The target is a DUF3237 domain-containing protein from an unclassified Hydrogenophaga. Its binding site is a face of β-strands, where Trp86 lies among arginines and glutamines, bordered by a short helix and loops.

Target sequence: MPDPTPTESATLMRLVGRVESRRVLRPAQDGPRMEISFSAALTSGRLGSGSAACSFIGHLEPGGRYQWQGRGALFLSAGTVTTRSWGRGQRQGNTIVYQGAMAFHAHTPSLDWLDGLQASFEYVQDLASLEVTVHCQESPAFHNHLPQQKGISPC

Starting binder, a 65-residue minibinder: SDDEDMARDMINFLEKMKEKIKKTNASEKTKEFFRDQADFAARFMKEAGVDNPELIERLKKIMED

The binder laid two helices against this face. All structures and effects below were computed, and none was confirmed by experiment. Substitutions always refer to the binder, and the residues they contact belong to the target. The starting design served as the initial running best.

The first mutant combined Asp5Val and Lys16Leu in helix 1. Asp5 had formed a salt bridge with target Arg84, while Lys16 lay against Gln118 and hydrogen-bonded to the Gly116 backbone. Predicted binding was essentially unchanged, so the running best stayed. Val5 and Leu16 still touched Arg84 and Gln118, suggesting that the lost polar bonds were dispensable.

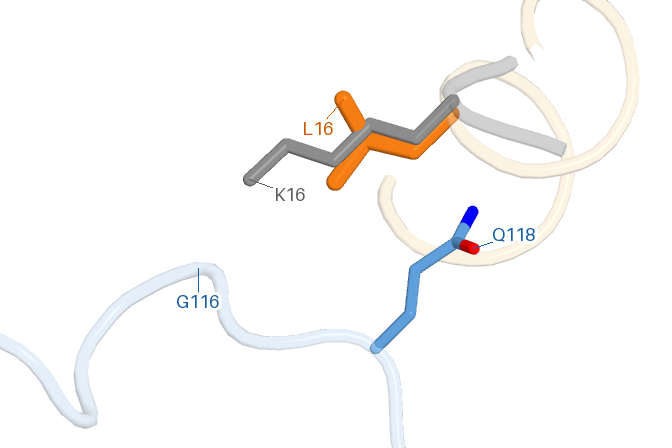
Lys16Leu beside target Gly116 and Gln118, with the old side chain gray, the new one orange and target residues blue. These views use one predicted model apiece and draw its polar contacts as dashes; the discussion ignores those that don't recur across predictions.

Met17Gly, Lys29Arg and Phe44Tyr came next. Met17 had no consistent partner, Lys29 grazed target residues 146–148, and Phe44 rested on Gln69. The mutant came out level in the prediction and was not kept. Gly17 and Arg29 only brushed Phe142, and Tyr44 preserved the ring contact with Gln69.

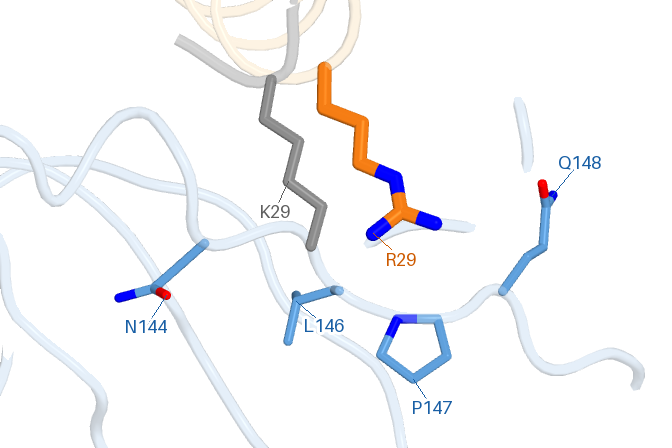
Lys29Arg near target Asn144, Leu146, Pro147 and Gln148.

Asp9Asn, Lys20Leu and Lys29Glu altered three charges. Asp9 had paired with target Arg84 and touched Trp86 and Ala103, Lys20 hydrogen-bonded to Ser139, and Lys29 was peripheral. Predicted binding stayed about the same, as did the running best. Leu20 and Glu29 found no lasting partners. Asn9 retained its packing, and binder Asp2 gained a bridge to Arg84, perhaps compensating for the one lost.

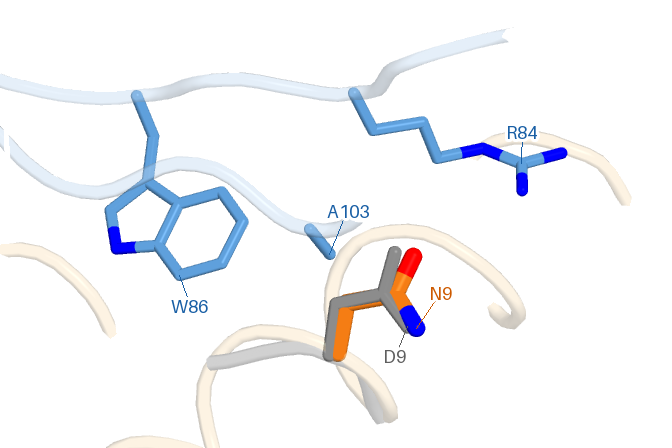
Asp9Asn with target Arg84, Trp86 and Ala103.

Met10Phe and Gln37Leu both faced target Trp86: Met10 had leaned on it, and Gln37 skimmed it and Ala101. Predicted binding was sharply reduced, and the mutant was discarded. Phe10 still met Trp86 and Leu37 reached Ala101, but the binder shifted, separating its Asp5 from Arg84 and its Asp9 from Ala103. A rigid ring may have been too bulky at position 10.

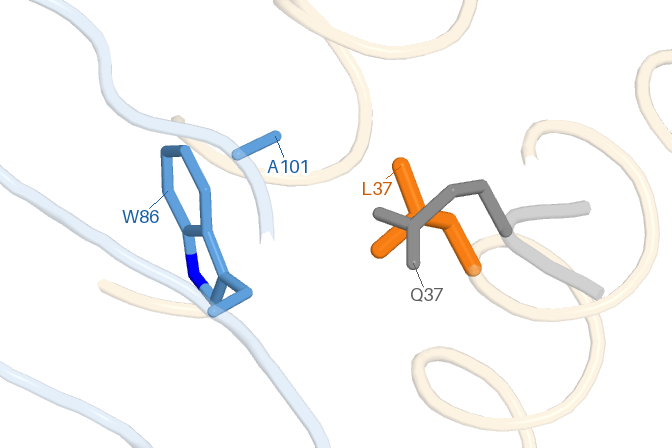
Gln37Leu beside target Trp86 and Ala101.

Met10Ala and Phe40Glu changed the same region. Besides the Met10 contact with target Trp86, this involved the Phe40 ring, which covered Gln67, Trp86, Gly87 and Arg88. The mutant was a far poorer predicted binder and was dropped. It could not be placed reliably on the target, plausibly because Trp86 had lost nonpolar cover from both helices.

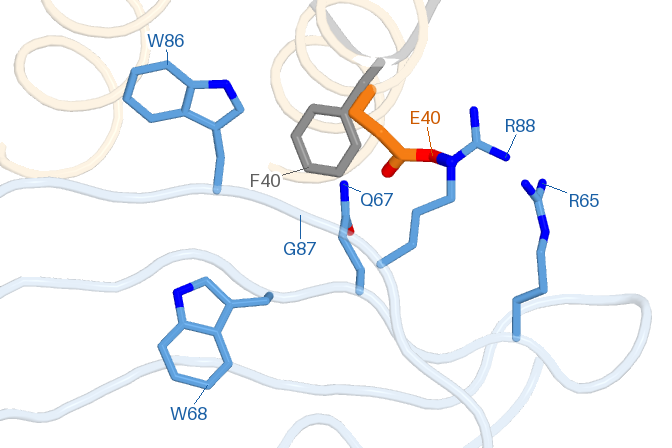
Phe40Glu with target Gln67, Trp86, Gly87 and Arg88.

Asp9Glu lengthened the acid paired with target Arg84, and Phe13Ile replaced a ring spanning Trp86, Ala101 and Gln118. This mutant was predicted to bind much worse and was rejected. Glu9 lost the salt bridge, and Ile13 reached only Trp86. Since Asn9 had lost that bridge in a neutral mutant, the missing ring was the likelier cause.

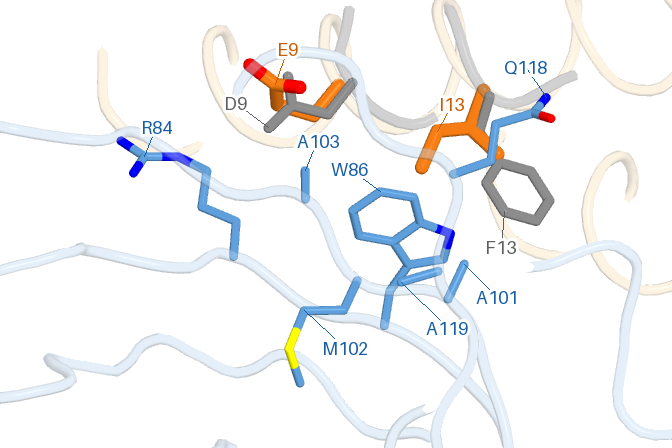
Phe13Ile and Asp9Glu among target Arg84, Trp86, Ala101, Ala103 and Gln118.

Met10Phe, at the Trp86 contact, was then paired with Glu47Trp, whose original side chain hydrogen-bonded to target Gln67. The pair was predicted to destabilize the complex severely and was not adopted. Trp47 engaged His59 and Gln69, yet the binder moved and shed the same Arg84 and Ala103 contacts as in the earlier Phe10 mutant. That repetition cast suspicion on Phe10, although it was never tested alone.

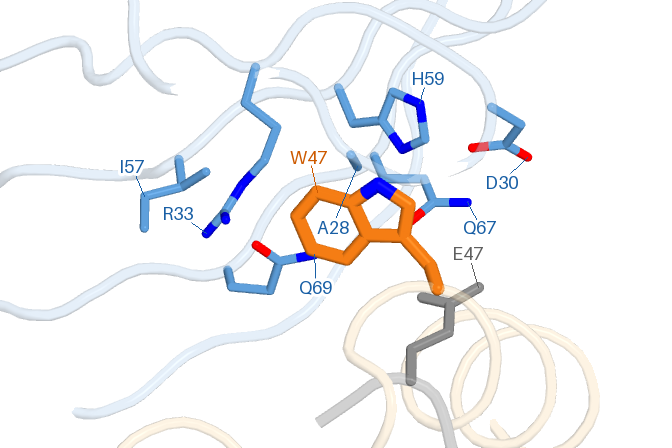
Glu47Trp with target His59, Gln67 and Gln69.

Lys29Gln, Phe33Tyr and Glu47Tyr all lay in helix 2. Lys29 had grazed the target, Phe33 had no regular contact, and Glu47 bonded to Gln67. The mutant came out behind in the prediction and was set aside. Gln29 and Tyr33 reached His145, and Tyr47 bonded to Arg33 and His59 of the target. However, binder Asp36 and Arg43 lost their bridges to Arg65 and Glu61, which probably outweighed these gains at the rim.

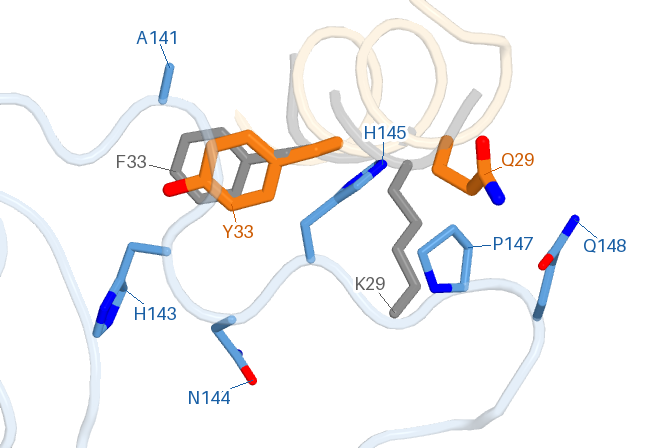
Lys29Gln and Phe33Tyr near target His145, Pro147 and Gln148, with the old binder superimposed on the new pose.

Asp2Tyr, Asp36Arg and Asp39Gln replaced acids paired with target arginines: Asp2 with Arg71, Asp36 with Arg65 and Arg88, and Asp39 with Arg88. Predicted binding was greatly reduced, so the running best stood. Tyr2 lay against Arg71, Gln39 hardly reached Arg88, and Arg36 had no stable partner. Removing these salt bridges while adding a positive charge probably suited this basic surface badly.

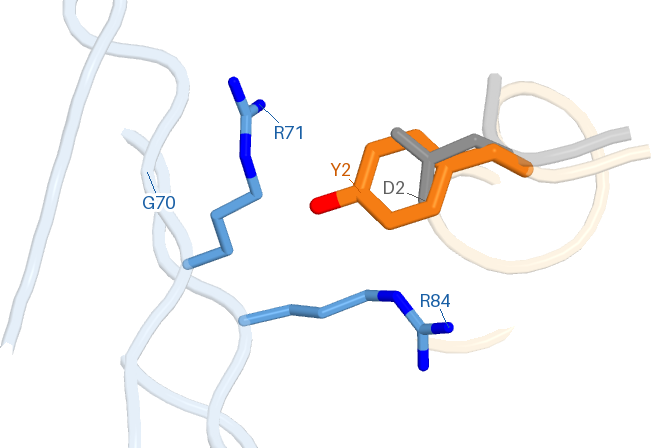
Asp2Tyr beside target Gly70, Arg71 and Arg84.

Met17Leu and Phe33Leu changed residues without regular target contacts, while Asp39Glu extended a partner of Arg88. Predicted binding was about unchanged, and nothing was carried forward. Leu17 brushed Gln118, Pro140 and Phe142, and Leu33 settled against Phe142. Glu39 kept its bridge, suggesting that either acid could serve.

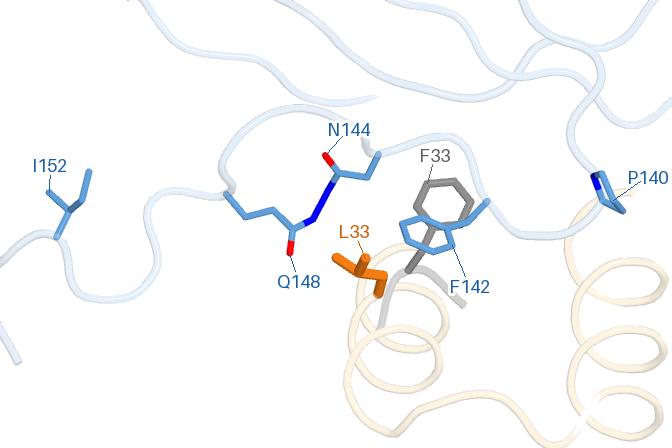
Phe33Leu near target Pro140, Phe142 and Asn144.

Lys16Asn and Lys20Tyr replaced the lysines that had contacted target Gly116 and Gln118, and Ser139, respectively. Predicted binding was improved, and this mutant became the running best. In a shifted pose, Asn16 hydrogen-bonded to Gln118 and touched His145, while Tyr20 lay across Pro140 and Ala141. Leucine had appeared at each position without benefit, so the amide bond and broad ring may have mattered more than removing charge.

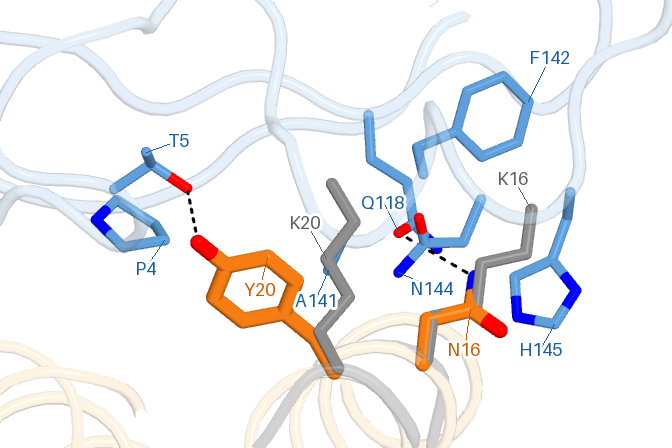
Lys20Tyr and Lys16Asn near target Gln118, Ala141 and His145, with the old binder superimposed on the new pose.

Met10Gln, Gln37Met and Phe40Tyr were made on that background. Met10 and Phe40 had flanked target Trp86, with Gln37 making only light contact. The mutant was a better predicted binder and took over as the running best. Gln10 still rested on Trp86, and Met37 remained loosely engaged. Tyr40 covered Trp86, Gly87 and Arg88 and added a hydrogen bond to the Trp68 backbone, a plausible source of the gain, though no mutant isolated it.

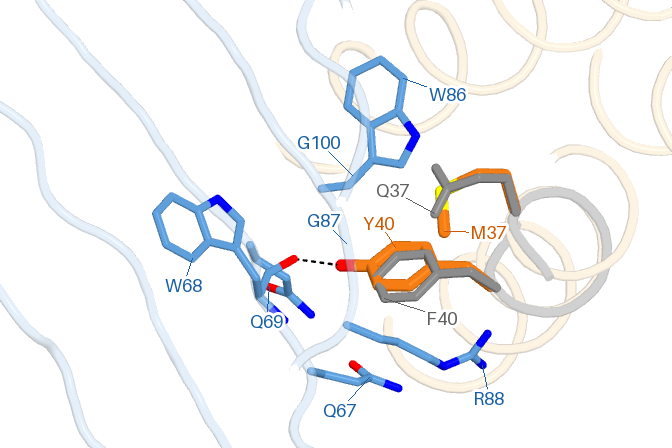
Phe40Tyr and Gln37Met among target Trp68, Trp86, Gly87, Arg88 and Gly100.

Gln10Asp and Asn16Thr then altered the residues contacting target Trp86 and Gln118. The mutant fell far behind in the prediction and was discarded. No trustworthy pose emerged. A short, charged aspartate may have covered Trp86 poorly, and threonine may have missed Gln118, but their effects could not be separated.

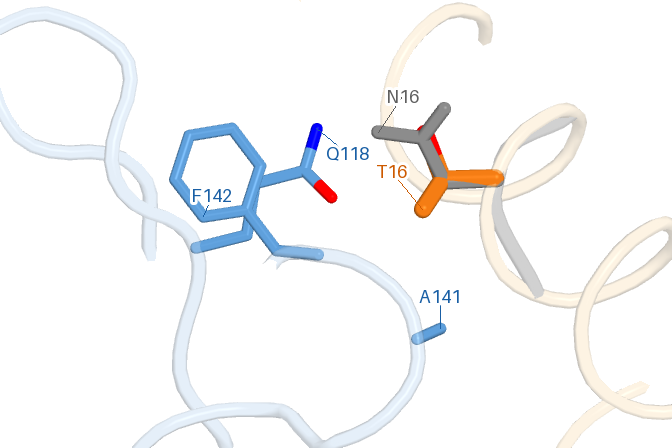
Asn16Thr near target Gln118, Ala141 and Phe142, with the mutant superimposed on the earlier design's pose.

Asp5Gln, Phe33Tyr and Glu47Arg followed. By now Asp5 and Glu47 only skimmed target Arg84 and Gln67, while Phe33 sat on Gly100. The mutant was predicted to bind worse and was not retained. The binder shifted, Gln5 met Arg84, Tyr33 hydrogen-bonded to the Gly100 backbone, and Arg47 bonded to Gln67. These contacts did not explain the decline.

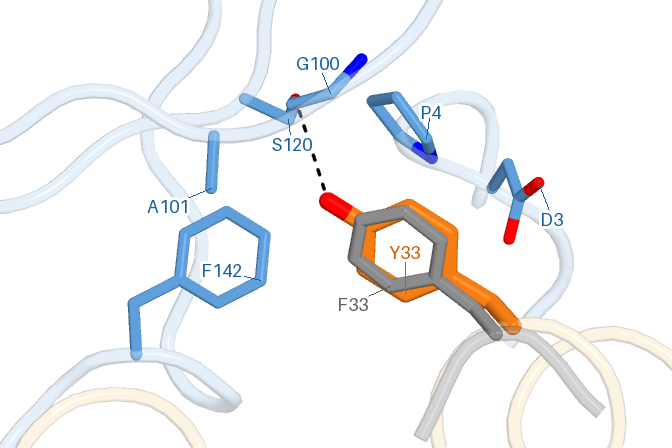
Phe33Tyr beside target Gly100, Ala101, Ser120 and Phe142.

Ser27Asn, in the binder's loop, and Thr30His, in helix 2, changed residues with no persistent target contact. Predicted binding hardly moved, and the running best remained. Neither new side chain engaged the target, which probably explains the indifference.

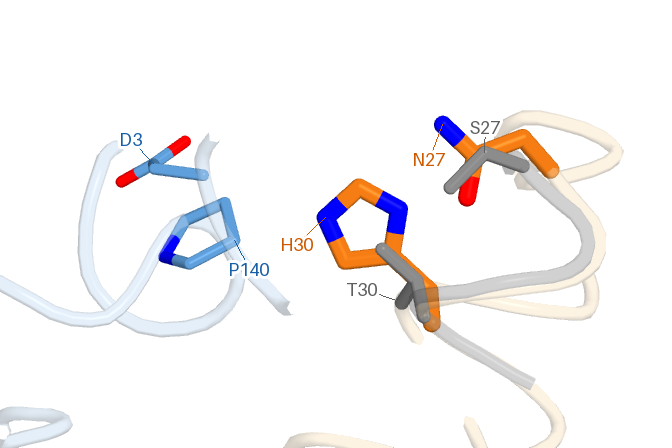
Thr30His and Ser27Asn with target Asp3 and Pro140.

Asp5Glu and Asp36Glu lengthened two acids, one grazing target Arg84 and the other bridging Arg65 and Arg88. The mutant tied in the prediction and was not adopted. Glu5 formed a bridge to Arg84, and Glu36 kept both bridges but lost a backbone hydrogen bond to Arg88. Charge appeared to matter more than length here.

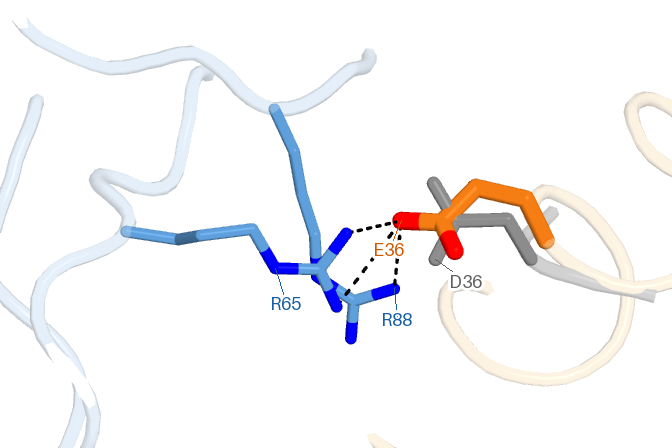
Asp36Glu with target Arg65 and Arg88.

Gln10Met and Tyr20Lys restored original residues, alongside Arg43Asn. Gln10 had touched target Trp86, Tyr20 covered Pro140 and Ala141, and Arg43 paired with Glu61 despite the like charge of nearby Arg88. Predicted binding was reduced, and the mutant was rejected. Met10 kept Trp86, but the pose shifted, Lys20 lay against Gln118, and binder Asn16 lost its bond there. Asn43 gave up the Glu61 bridge. Any of these losses could have contributed.

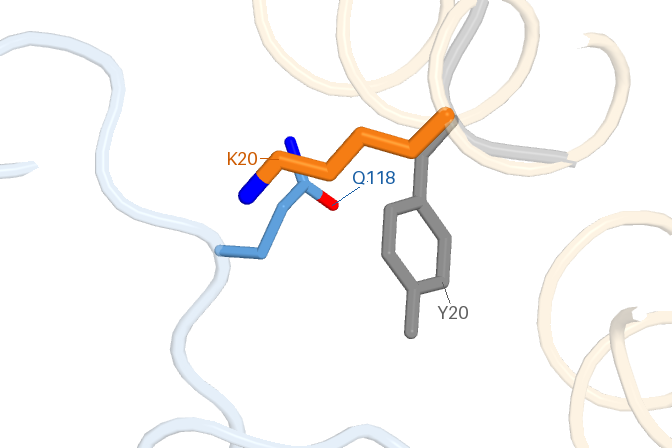
Tyr20Lys beside target Gln118, with the old binder superimposed on the new pose.

The best design overall carried Met10Gln, Lys16Asn, Lys20Tyr, Gln37Met and Phe40Tyr. It was predicted to bind far better than the start, with a confidently modelled interface.

Final sequence: SDDEDMARDQINFLENMKEYIKKTNASEKTKEFFRDMADYAARFMKEAGVDNPELIERLKKIMED

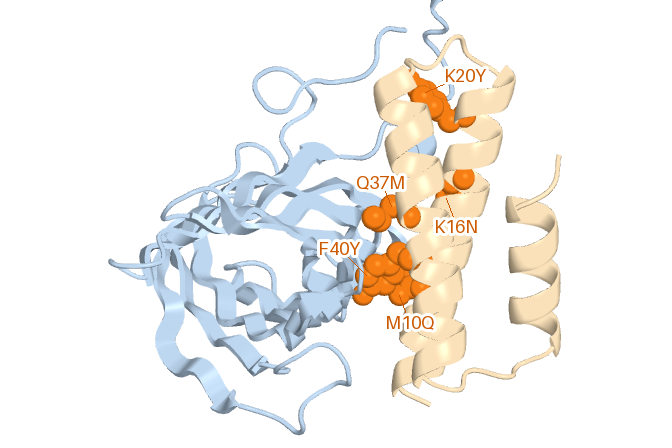
The final complex, with the target pale blue, the binder pale orange and side chains differing from the start as orange spheres.

For this target, the predictions favored a binder that surrounds Trp86 with aromatic rings at positions 13 and 40, preferably Tyr40 with its backbone hydrogen bond, and a flexible, uncharged Gln or Met at position 10. They favored Asn16 facing target Gln118 and Tyr20 over Pro140 and Ala141. Acids at binder positions 2, 9, 36 and 39 matched the target's arginines, with Asp or Glu serving at the last two, while binder Arg43 paired with Glu61. Positions 5, 17, 27, 29 and 30 appeared tolerant.

Since substitutions always came in groups, the warnings remain inferences. The predictions argued against Phe, Ala or Asp at position 10, losing either central ring, and removing or reversing the negative charges facing the arginines. They also disfavored Tyr33 and large replacements for Glu47, whose new contacts never accompanied better predicted binding.